The target is an AsnC family transcriptional regulator from Ahrensia.

Target sequence: MQCVFVQIRCKPGTGYEVADEIAKREIHSELYSTSGDYDLLMKMYLAEDKDIGKFINDHVLDIKGIERTYTTLTFKAF

Starting antibody Fv, numbered sequentially along each chain: VH: EVQLVESGGGLVQPGGSLRLSCAASGFTFSSLEMHWVRQAPGKGLEWVGALYTLGSTSYNSNLKSRFTISRDTSKNTVYLQMNSLRAEDTAVYYCARRSPYYGGYYEEYWGQGTLVTVSS VL: DIQMTQSPSSLSASVGDRVTITCRASESISDYLSWYQQKPGKAPKLLIYNADTLQSGVPSRFSGSGSGTDFTLTISSLQPEDFATYYCKQHRNSTNTFGQGTKVEIK

Structure prediction before any mutation:
């Protein structure tokens, strides 16, 4: 499994709706509201053979209320 | 070590009400997400509804008017309130939950089920 | 609610056979599809999620494919423990829907 972190910036007033949709889609391992330039931080896992960029485009970016995302790849958990 | 235990099943008259409980243990975190799934004797699986971690609910559209899912986080328990029961509601009722564990693998946990019989 | 139609409703097969079960959704569900196995008197067991991702501990003879409306579960070489009923389930929108099931029996 690949572990990635996705920071999600939401349109004003849509953060709760975006978080709820992520939960209903069951794509996250963990999901947090955060301070700063982004509103949500999502931890997710993908099978090693999956294209991360395509997955984000197909399963995250089509959620109403998302303005942009920032994806951080991981290489090793300590 | 996640465990789900349903309870509250039994015999009930048509038109009656019954509340099922799903008690959860072994969770690493405080959030509760729970699905209810039922299976009439000799029949297939039917999704009843779910309660999600943010407290929103979704229901099978045919059951939405009669069934309500709620939670008590202090008891780590999710409930299914069933009203205006009919003979076709006779089924084993399961609760189920998805939970991640080490390495990012998801595990899906199911209870043993509780039998609800709606009969005169 | 999105309708899920499984085919066939039942089949008979021998140990070693390749078995294929299909599900069709009434509208696109992308890859929000899971496959379950259920034996009599037991709760269902998740086999595959996201259409093609094998659940931990599930034998590699099980595979899933498809996206959109048409999905397939394949058992490459049927084993004695695989005689069971199989269900697909979609979770694209706010509701979930199971298919009606496919019973796999010994020939």
């Amino acid at each position: 499994m690949q572990c990635v972190f996705v920071q999600i910036r939401c349109k004003p007033g849509t953060g709760y709706e975006v978080a709820d949709e992520i939960a209903k889609r069951e794509i996250h391992s963990e999901l947090y509201s955060t301070s700063g330039d982004y509103d949500l931080l999502m931890k997710m896992y993908l099978a090693e053979d999956k294209d991360i960029g395509k997955f984000i485009n197909d399963h995250v970016l089509d959620i109403k209320g998302i303005e942009r995302t920032y994806t951080t790849l991981t290489f090793k958990a300590f | 070590e996640v465990q789900l235990v349903e309870s509250g099943g039994g015999l009930v008259q048509p038109g009656g009400s019954l509340r099922l409980s799903c008690a959860a243990s072994g969770f690493t975190f405080s959030s509760l997400e729970m699905h209810w799934v039922r299976q009439a004797p000799g029949k297939g699986l039917e999704w009843v509804g779910a309660l999600y971690t943010l407290g929103s609910t979704s229901y099978n559209s045919n059951l939405k008017s009669r069934f309500t899912i709620s939670r008590d986080t202090s008891k780590n328990t999710v409930y299914l309130q069933m009203n205006s029961l009919r003979a076709e509601d006779t089924a084993v009722y399961y609760c189920a939950r998805r939970s991640p564990y080490y390495g990012g693998y998801y595990e899906e946990y199911w209870g043993q089920g509780t039998l609800v019989t709606v009969s005169s | 609610d999105i309708q899920m139609t499984q085919s066939p409703s039942s089949l008979s097969a021998s140990v070693g056979d390749r078995v294929t079960i299909t599900c069709r959704a009434s509208e696109s569900i992308s890859d929000y599809l899971s496959w379950y196995q259920q034996k009599p008197g037991k709760a269902p067991k998740l086999l595959i999620y996201n259409a093609d991702t094998l659940q931990s501990g599930v034998p590699s003879r099980f595979s899933g494919s498809g996206s959109g409306t048409d999905f397939t579960l394949t058992i490459s070489s049927l084993q004695p423990e695989d005689f069971a009923t199989y269900y697909c389930k979609q979770h694209r929108n706010s509701t979930n829907t199971f298919g009606q099931g496919t019973k796999v029996e010994i020939k």

All structures here, and all verdicts on whether a change helps, harms or preserves binding, are computed rather than measured.

## Step 1: Heavy-chain 33

Heavy-chain Glu33Ser, in CDR-H1, is predicted to improve binding. The glutamate sits close to target Glu26, whereas serine hydrogen-bonds to it. Relieving that repulsion probably outweighs the contacts lost by light-chain Asp31 and His91. Ser33 joins the parent sequence, the best design so far, against which each new step is compared.

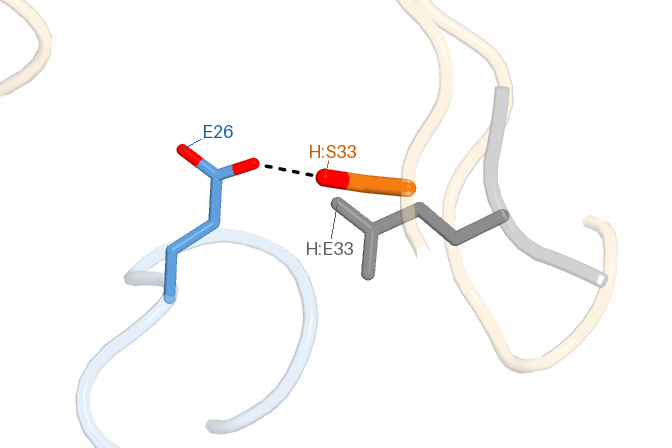
Heavy-chain Glu33Ser beside target Glu26, with the old side chain gray, the new one orange and the target blue. Each close-up shows one of several predicted models, with close polar atoms joined by dashes; the description keeps to bonds found in a majority of the models.

## Step 2: Light-chain 32 and 94

With light-chain Tyr32Trp + Ser94Asn, predicted affinity rises. In CDR-L1, tryptophan lies against target Arg25 and His59 as tyrosine does, and adds a hydrogen bond to His59. In CDR-L3, where serine has no stable partner, the longer asparagine hydrogen-bonds to target Glu21 and touches Lys24. Either substitution could supply the gain, and both are carried forward.

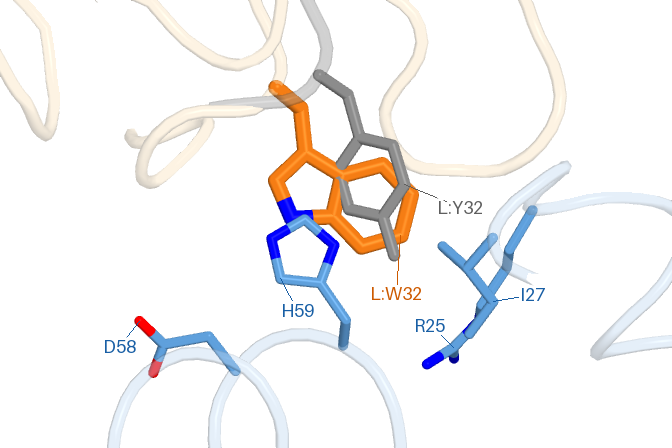
Light-chain Tyr32Trp with target Arg25, Ile27, Asp58 and His59.

## Step 3: Heavy-chain 54 and 104

Heavy-chain Leu54Trp + Gly104Tyr comes out behind in the prediction. Leu54, in CDR-H2, rests on a target helix at Tyr16, Ala19 and Asp20, with a backbone hydrogen bond to Tyr16. Tryptophan, perhaps too bulky there, leaves Tyr16 and Asp20 for target Ala23, His28 and Leu31. The new CDR-H3 tyrosine only grazes target Met1. Neither is kept.

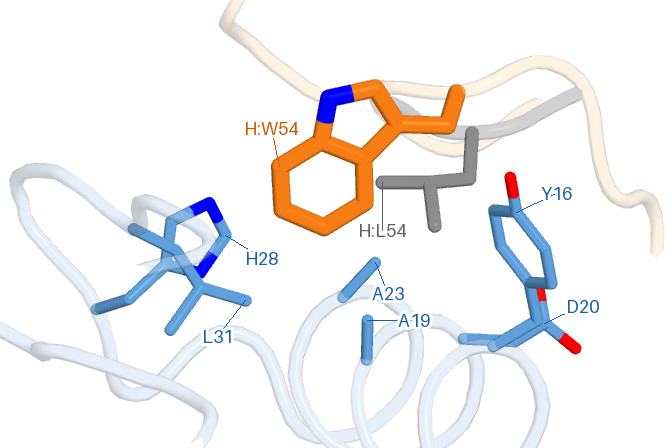
Heavy-chain Leu54Trp with target Tyr16, Ala19, Asp20, Ala23, His28 and Leu31.

## Step 4: Heavy-chain 54, light-chain 49

The calculation disfavors heavy-chain Leu54Glu + light-chain Tyr49Leu. Glutamate trades leucine's contacts for target Ala23 and a hydrogen bond to His28, while the framework substitution removes a faint touch on target Met1. Contacts form elsewhere, but light-chain Asp31 and Asp52 lose their salt bridges to target Lys50, which may add to the cost.

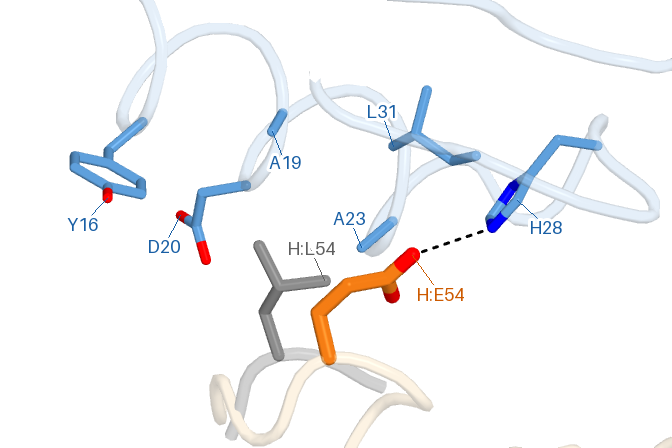
Heavy-chain Leu54Glu with target Tyr16, Ala23, His28 and their neighbors.

## Step 5: Heavy-chain 52, light-chain 50

Predicted affinity falls sharply with heavy-chain Tyr52His + light-chain Asn50Ile. The CDR-H2 tyrosine spans target Ala23, Lys24 and Glu26. The smaller histidine keeps Lys24 and hydrogen-bonds to Glu26 but misses Ala23, and heavy-chain Leu54 separates from target Tyr16. In CDR-L2, isoleucine preserves the backbone hydrogen bond to target Lys50, making histidine the likelier cause.

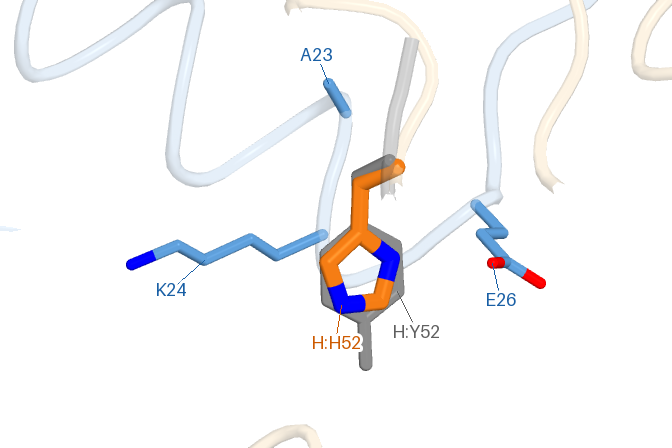
Heavy-chain Tyr52His with target Ala23, Lys24 and Glu26.

## Step 6: Heavy-chain 54, light-chain 92

The predicted effect of heavy-chain Leu54Phe + light-chain Arg92His is negative. Like tryptophan, phenylalanine gives up target Tyr16 and Asp20 and reaches Ala23, possibly displacing heavy-chain Tyr52, which loses that contact. In CDR-L3, histidine drops arginine's marginal contact with target Asp62.

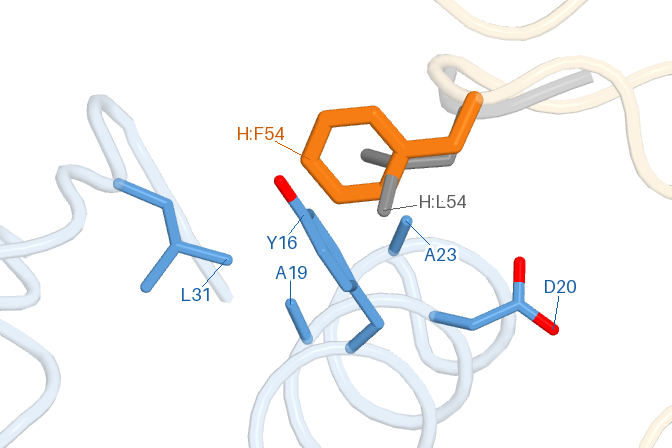
Heavy-chain Leu54Phe with target Tyr16, Ala19, Asp20, Ala23 and Leu31.

## Step 7: Heavy-chain 56

Heavy-chain Ser56Gln, in CDR-H2, is predicted to impair binding. Glutamine retains serine's hydrogen bond to target Asp20 and adds packing against Asp20 and Lys24, but heavy-chain Leu54 loses its hold on target Tyr16. The longer side chain seems to gain its contacts at a neighbor's expense.

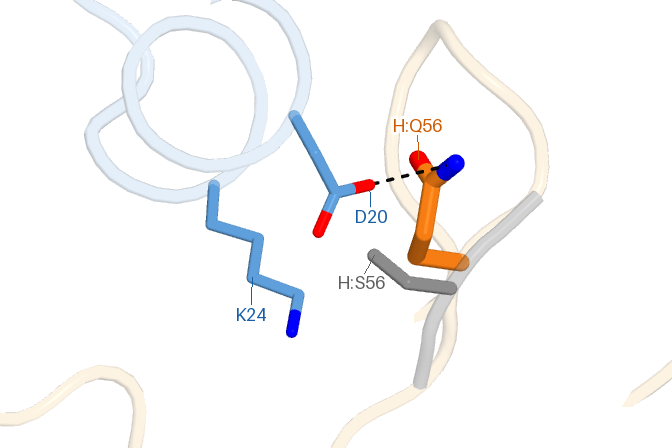
Heavy-chain Ser56Gln with target Asp20 and Lys24.

## Step 8: Heavy-chain 54 and 103

Heavy-chain Leu54Arg + Gly103Arg leaves predicted affinity about the same. Arg54 lies along the target helix and forms a salt bridge with its Asp20. This may offset losing target Tyr16 and the hydrogen bond from heavy-chain Ser56 to Asp20. Arg103, in CDR-H3, finds no lasting partner. The parent sequence stays unchanged.

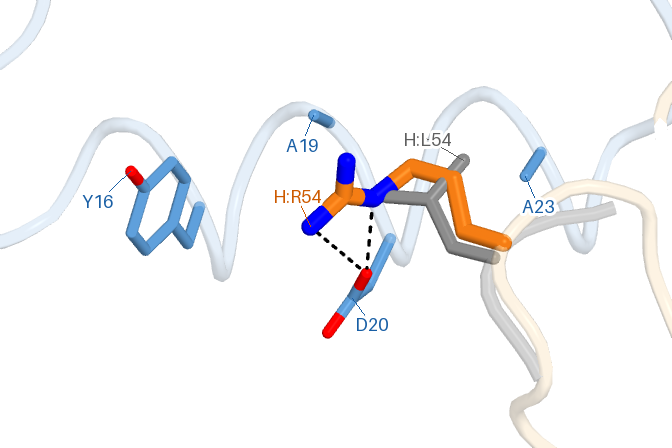
Heavy-chain Leu54Arg with target Tyr16, Ala19, Asp20 and Ala23.

## Step 9: Light-chain 32 and 94

Light-chain Trp32Phe + Asn94Ser is disfavored by the calculation. Phenylalanine keeps target Arg25 and His59 and adds Ile27, but its ring cannot donate a hydrogen bond to His59. Serine loses the bond to target Glu21, and heavy-chain Leu54 slips off target Tyr16. The result agrees with step 2, again without separating the two positions.

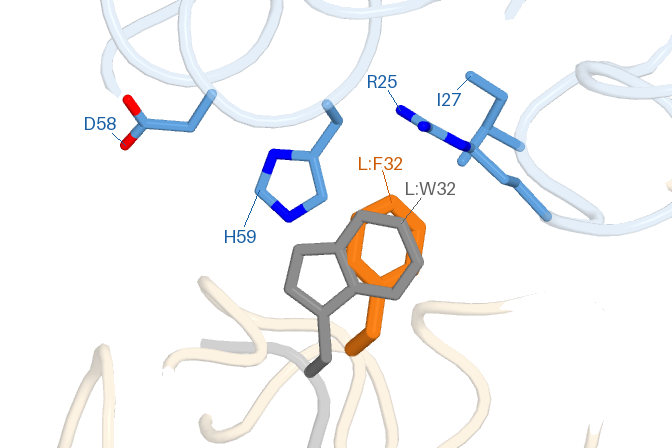
Light-chain Trp32Phe with target Arg25, Ile27, Asp58 and His59.

## Step 10: Heavy-chain 105

Heavy-chain Tyr105Phe, in CDR-H3, comes out roughly level in the prediction. Without the hydroxyl, the ring no longer sits reliably against target Met1, so that contact appears to matter little. The parent sequence keeps tyrosine.

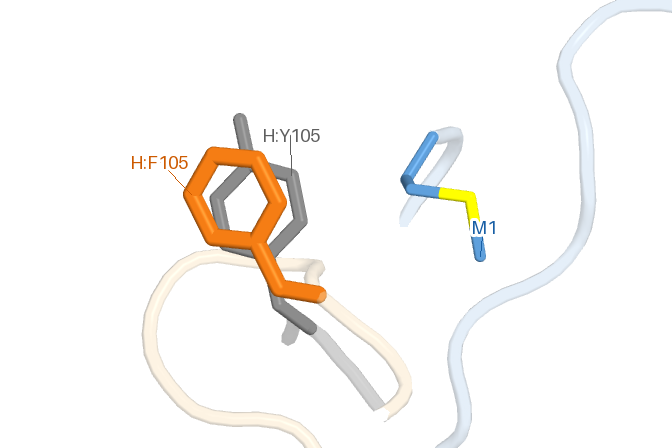
Heavy-chain Tyr105Phe with target Met1.

## Step 11: Heavy-chain 54, light-chain 92

With heavy-chain Leu54Ile + light-chain Arg92Thr, predicted affinity falls. Isoleucine, branched closer to the main chain, still touches target Tyr16 and Asp20 but loses Ala19 and the backbone hydrogen bond. Threonine has no stable partner. Light-chain Asp31 also loses its salt bridge to target Lys50, and light-chain Asn94 disengages, so the cost could lie in either chain.

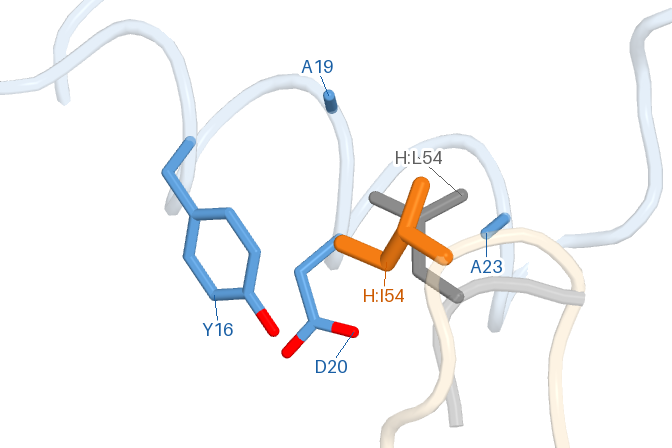
Heavy-chain Leu54Ile with target Tyr16, Ala19, Asp20 and Ala23.

## Step 12: Heavy-chain 56 and 104

Heavy-chain Ser56Arg + Gly104Trp has a negative predicted effect. Arginine replaces the hydrogen bond to target Asp20 with a salt bridge, and tryptophan settles against target Met1 and Tyr45, which glycine only skims. Yet heavy-chain Leu54 parts from target Tyr16, as in step 7, suggesting that a long residue at heavy-chain 56 disturbs the loop.

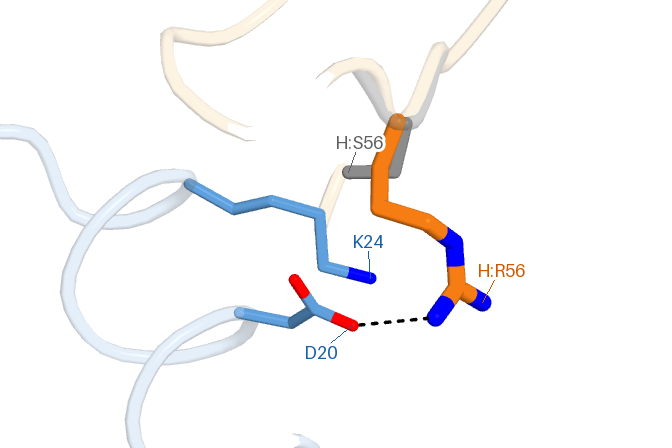
Heavy-chain Ser56Arg with target Asp20 and Lys24.

## Step 13: Heavy-chain 52, light-chain 50

Heavy-chain Tyr52Arg + light-chain Asn50Asp comes out far behind in the prediction. Arginine gains a salt bridge to target Glu26 but lacks the ring's close fit against Ala23 and Glu26, and heavy-chain Leu54 loses target Tyr16. Target Lys50 gains a hydrogen bond with light-chain Thr53 while losing its bonds to light-chain positions 31 and 50. Both substitutions may contribute.

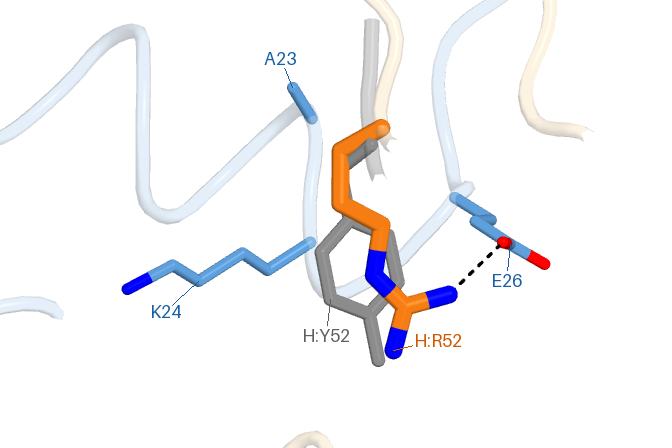
Heavy-chain Tyr52Arg with target Ala23, Lys24 and Glu26.

## Step 14: Heavy-chain 32 and 53

The calculation favors heavy-chain Leu32Ile + Thr53Gln. In CDR-H2, threonine only brushes target Ala23 and His28, whereas glutamine is long enough to hydrogen-bond to His28. Neither residue at CDR-H1 position 32 engages the target consistently. The new bond is the likelier explanation, though isoleucine could act indirectly. Both enter the parent sequence.

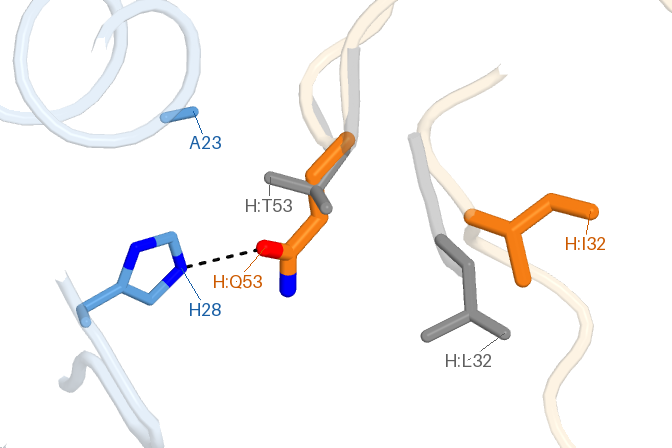
Heavy-chain Leu32Ile + Thr53Gln with target Ala23 and His28.

## Step 15: Heavy-chain 103

The predicted effect of heavy-chain Gly103Asp is about neutral. Glycine scarcely reaches target Tyr45, and aspartate makes no persistent contact. Together with step 8, this suggests a peripheral position that tolerates either charge. Glycine stays.

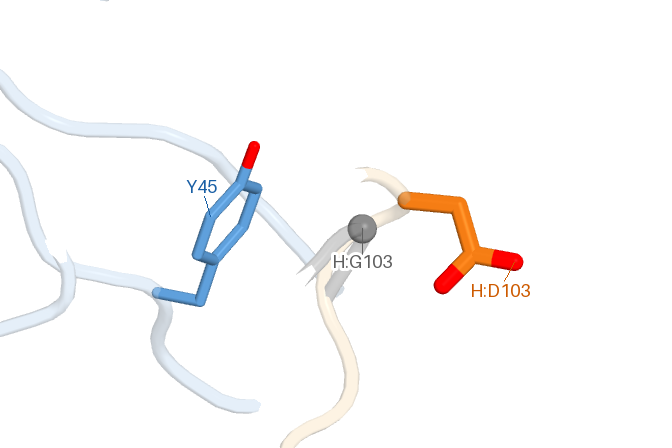
Heavy-chain Gly103Asp with target Tyr45.

## Step 16: Heavy-chain 35

Heavy-chain His35Phe, in CDR-H1, is predicted to impair binding severely. Histidine hydrogen-bonds to target Glu26, which phenylalanine cannot do, and heavy-chain Tyr52 loses contact with that glutamate too. Depriving an interface carboxylate of a polar partner plausibly explains the large penalty.

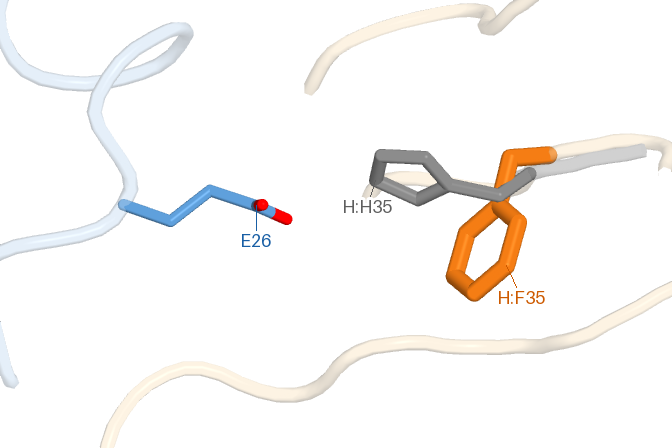
Heavy-chain His35Phe with target Glu26.

## Step 17: Heavy-chain 52 and 53

Predicted affinity falls with heavy-chain Tyr52Trp + Gln53Thr. Tryptophan still covers target Lys24 and Glu26 but not Ala23, and the return to threonine removes the hydrogen bond to target His28. Light-chain Ser30 also loses its bond to target Asp58. Tryptophan's own effect cannot be separated from the reversion.

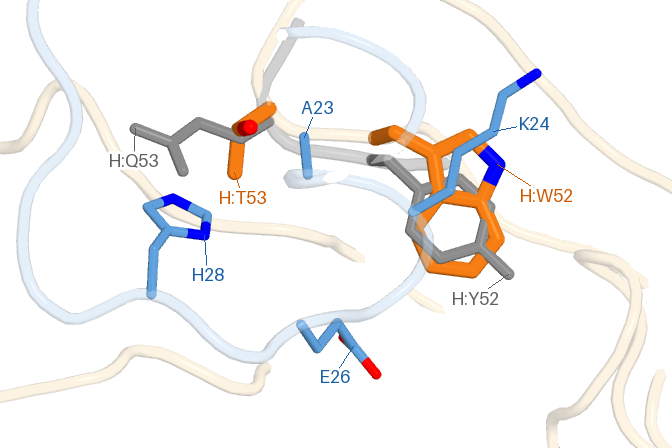
Heavy-chain Tyr52Trp + Gln53Thr with target Ala23, Lys24, Glu26 and His28.

## Step 18: Heavy-chain 52

On its own, heavy-chain Tyr52Arg is strongly disfavored by the calculation. Arginine again touches target Lys24 and pairs with Glu26, giving up tyrosine's packing against Ala23 and Glu26. The salt bridge apparently cannot replace the ring, perhaps because heavy-chain Arg98 already balances that charge.

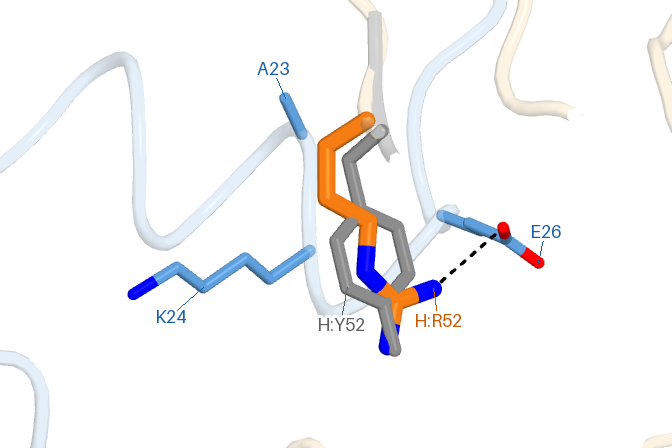
Heavy-chain Tyr52Arg beside target Ala23, Lys24 and Glu26.

## The resulting design

The best design carries heavy-chain Leu32Ile + Glu33Ser + Thr53Gln and light-chain Tyr32Trp + Ser94Asn. It comes out far ahead of the starting antibody in the prediction, with a confidently modelled interface.

Final sequence: VH: EVQLVESGGGLVQPGGSLRLSCAASGFTFSSISMHWVRQAPGKGLEWVGALYQLGSTSYNSNLKSRFTISRDTSKNTVYLQMNSLRAEDTAVYYCARRSPYYGGYYEEYWGQGTLVTVSS VL: DIQMTQSPSSLSASVGDRVTITCRASESISDWLSWYQQKPGKAPKLLIYNADTLQSGVPSRFSGSGSGTDFTLTISSLQPEDFATYYCKQHRNNTNTFGQGTKVEIK

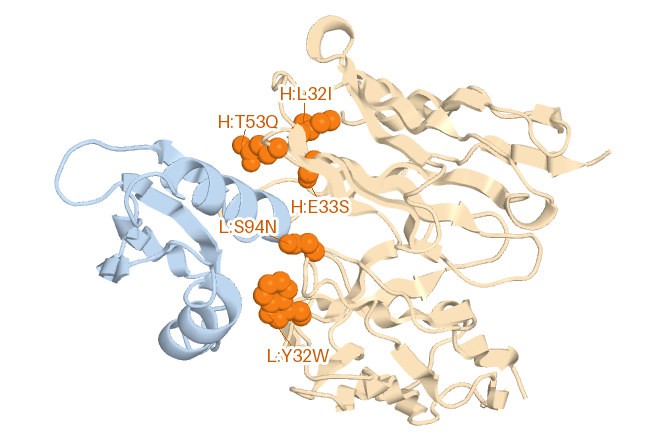
The final complex, with the target pale blue, the antibody pale orange and the substituted side chains as orange spheres.

## What this target wants

The predictions favor surrounding target Glu26 with heavy-chain partners: hydrogen-bond donors at Ser33 and His35, a positive charge at Arg98, and the ring of Tyr52, which also covers target Ala23 and Lys24. Along the target helix they favor heavy-chain Leu54 against Tyr16 and a small heavy-chain Ser56 at Asp20. Of the variants replacing that leucine, only the one with arginine holds level.

Favored designs also offer side chains that reach further hydrogen bonds: heavy-chain Gln53 to target His28, light-chain Trp32 to target His59 and light-chain Asn94 to target Glu21, though none is tested alone. Light-chain Asp31 and Asp52 complement target Lys50, and light-chain Arg92 pairs with target Asp62.

The calculations argue against an acid at heavy-chain 33, long side chains at heavy-chain 56 and, less certainly, aromatic rings at heavy-chain 54. Above all, they disfavor removing the donor at heavy-chain 35 or trading heavy-chain Tyr52 for arginine or, probably, histidine.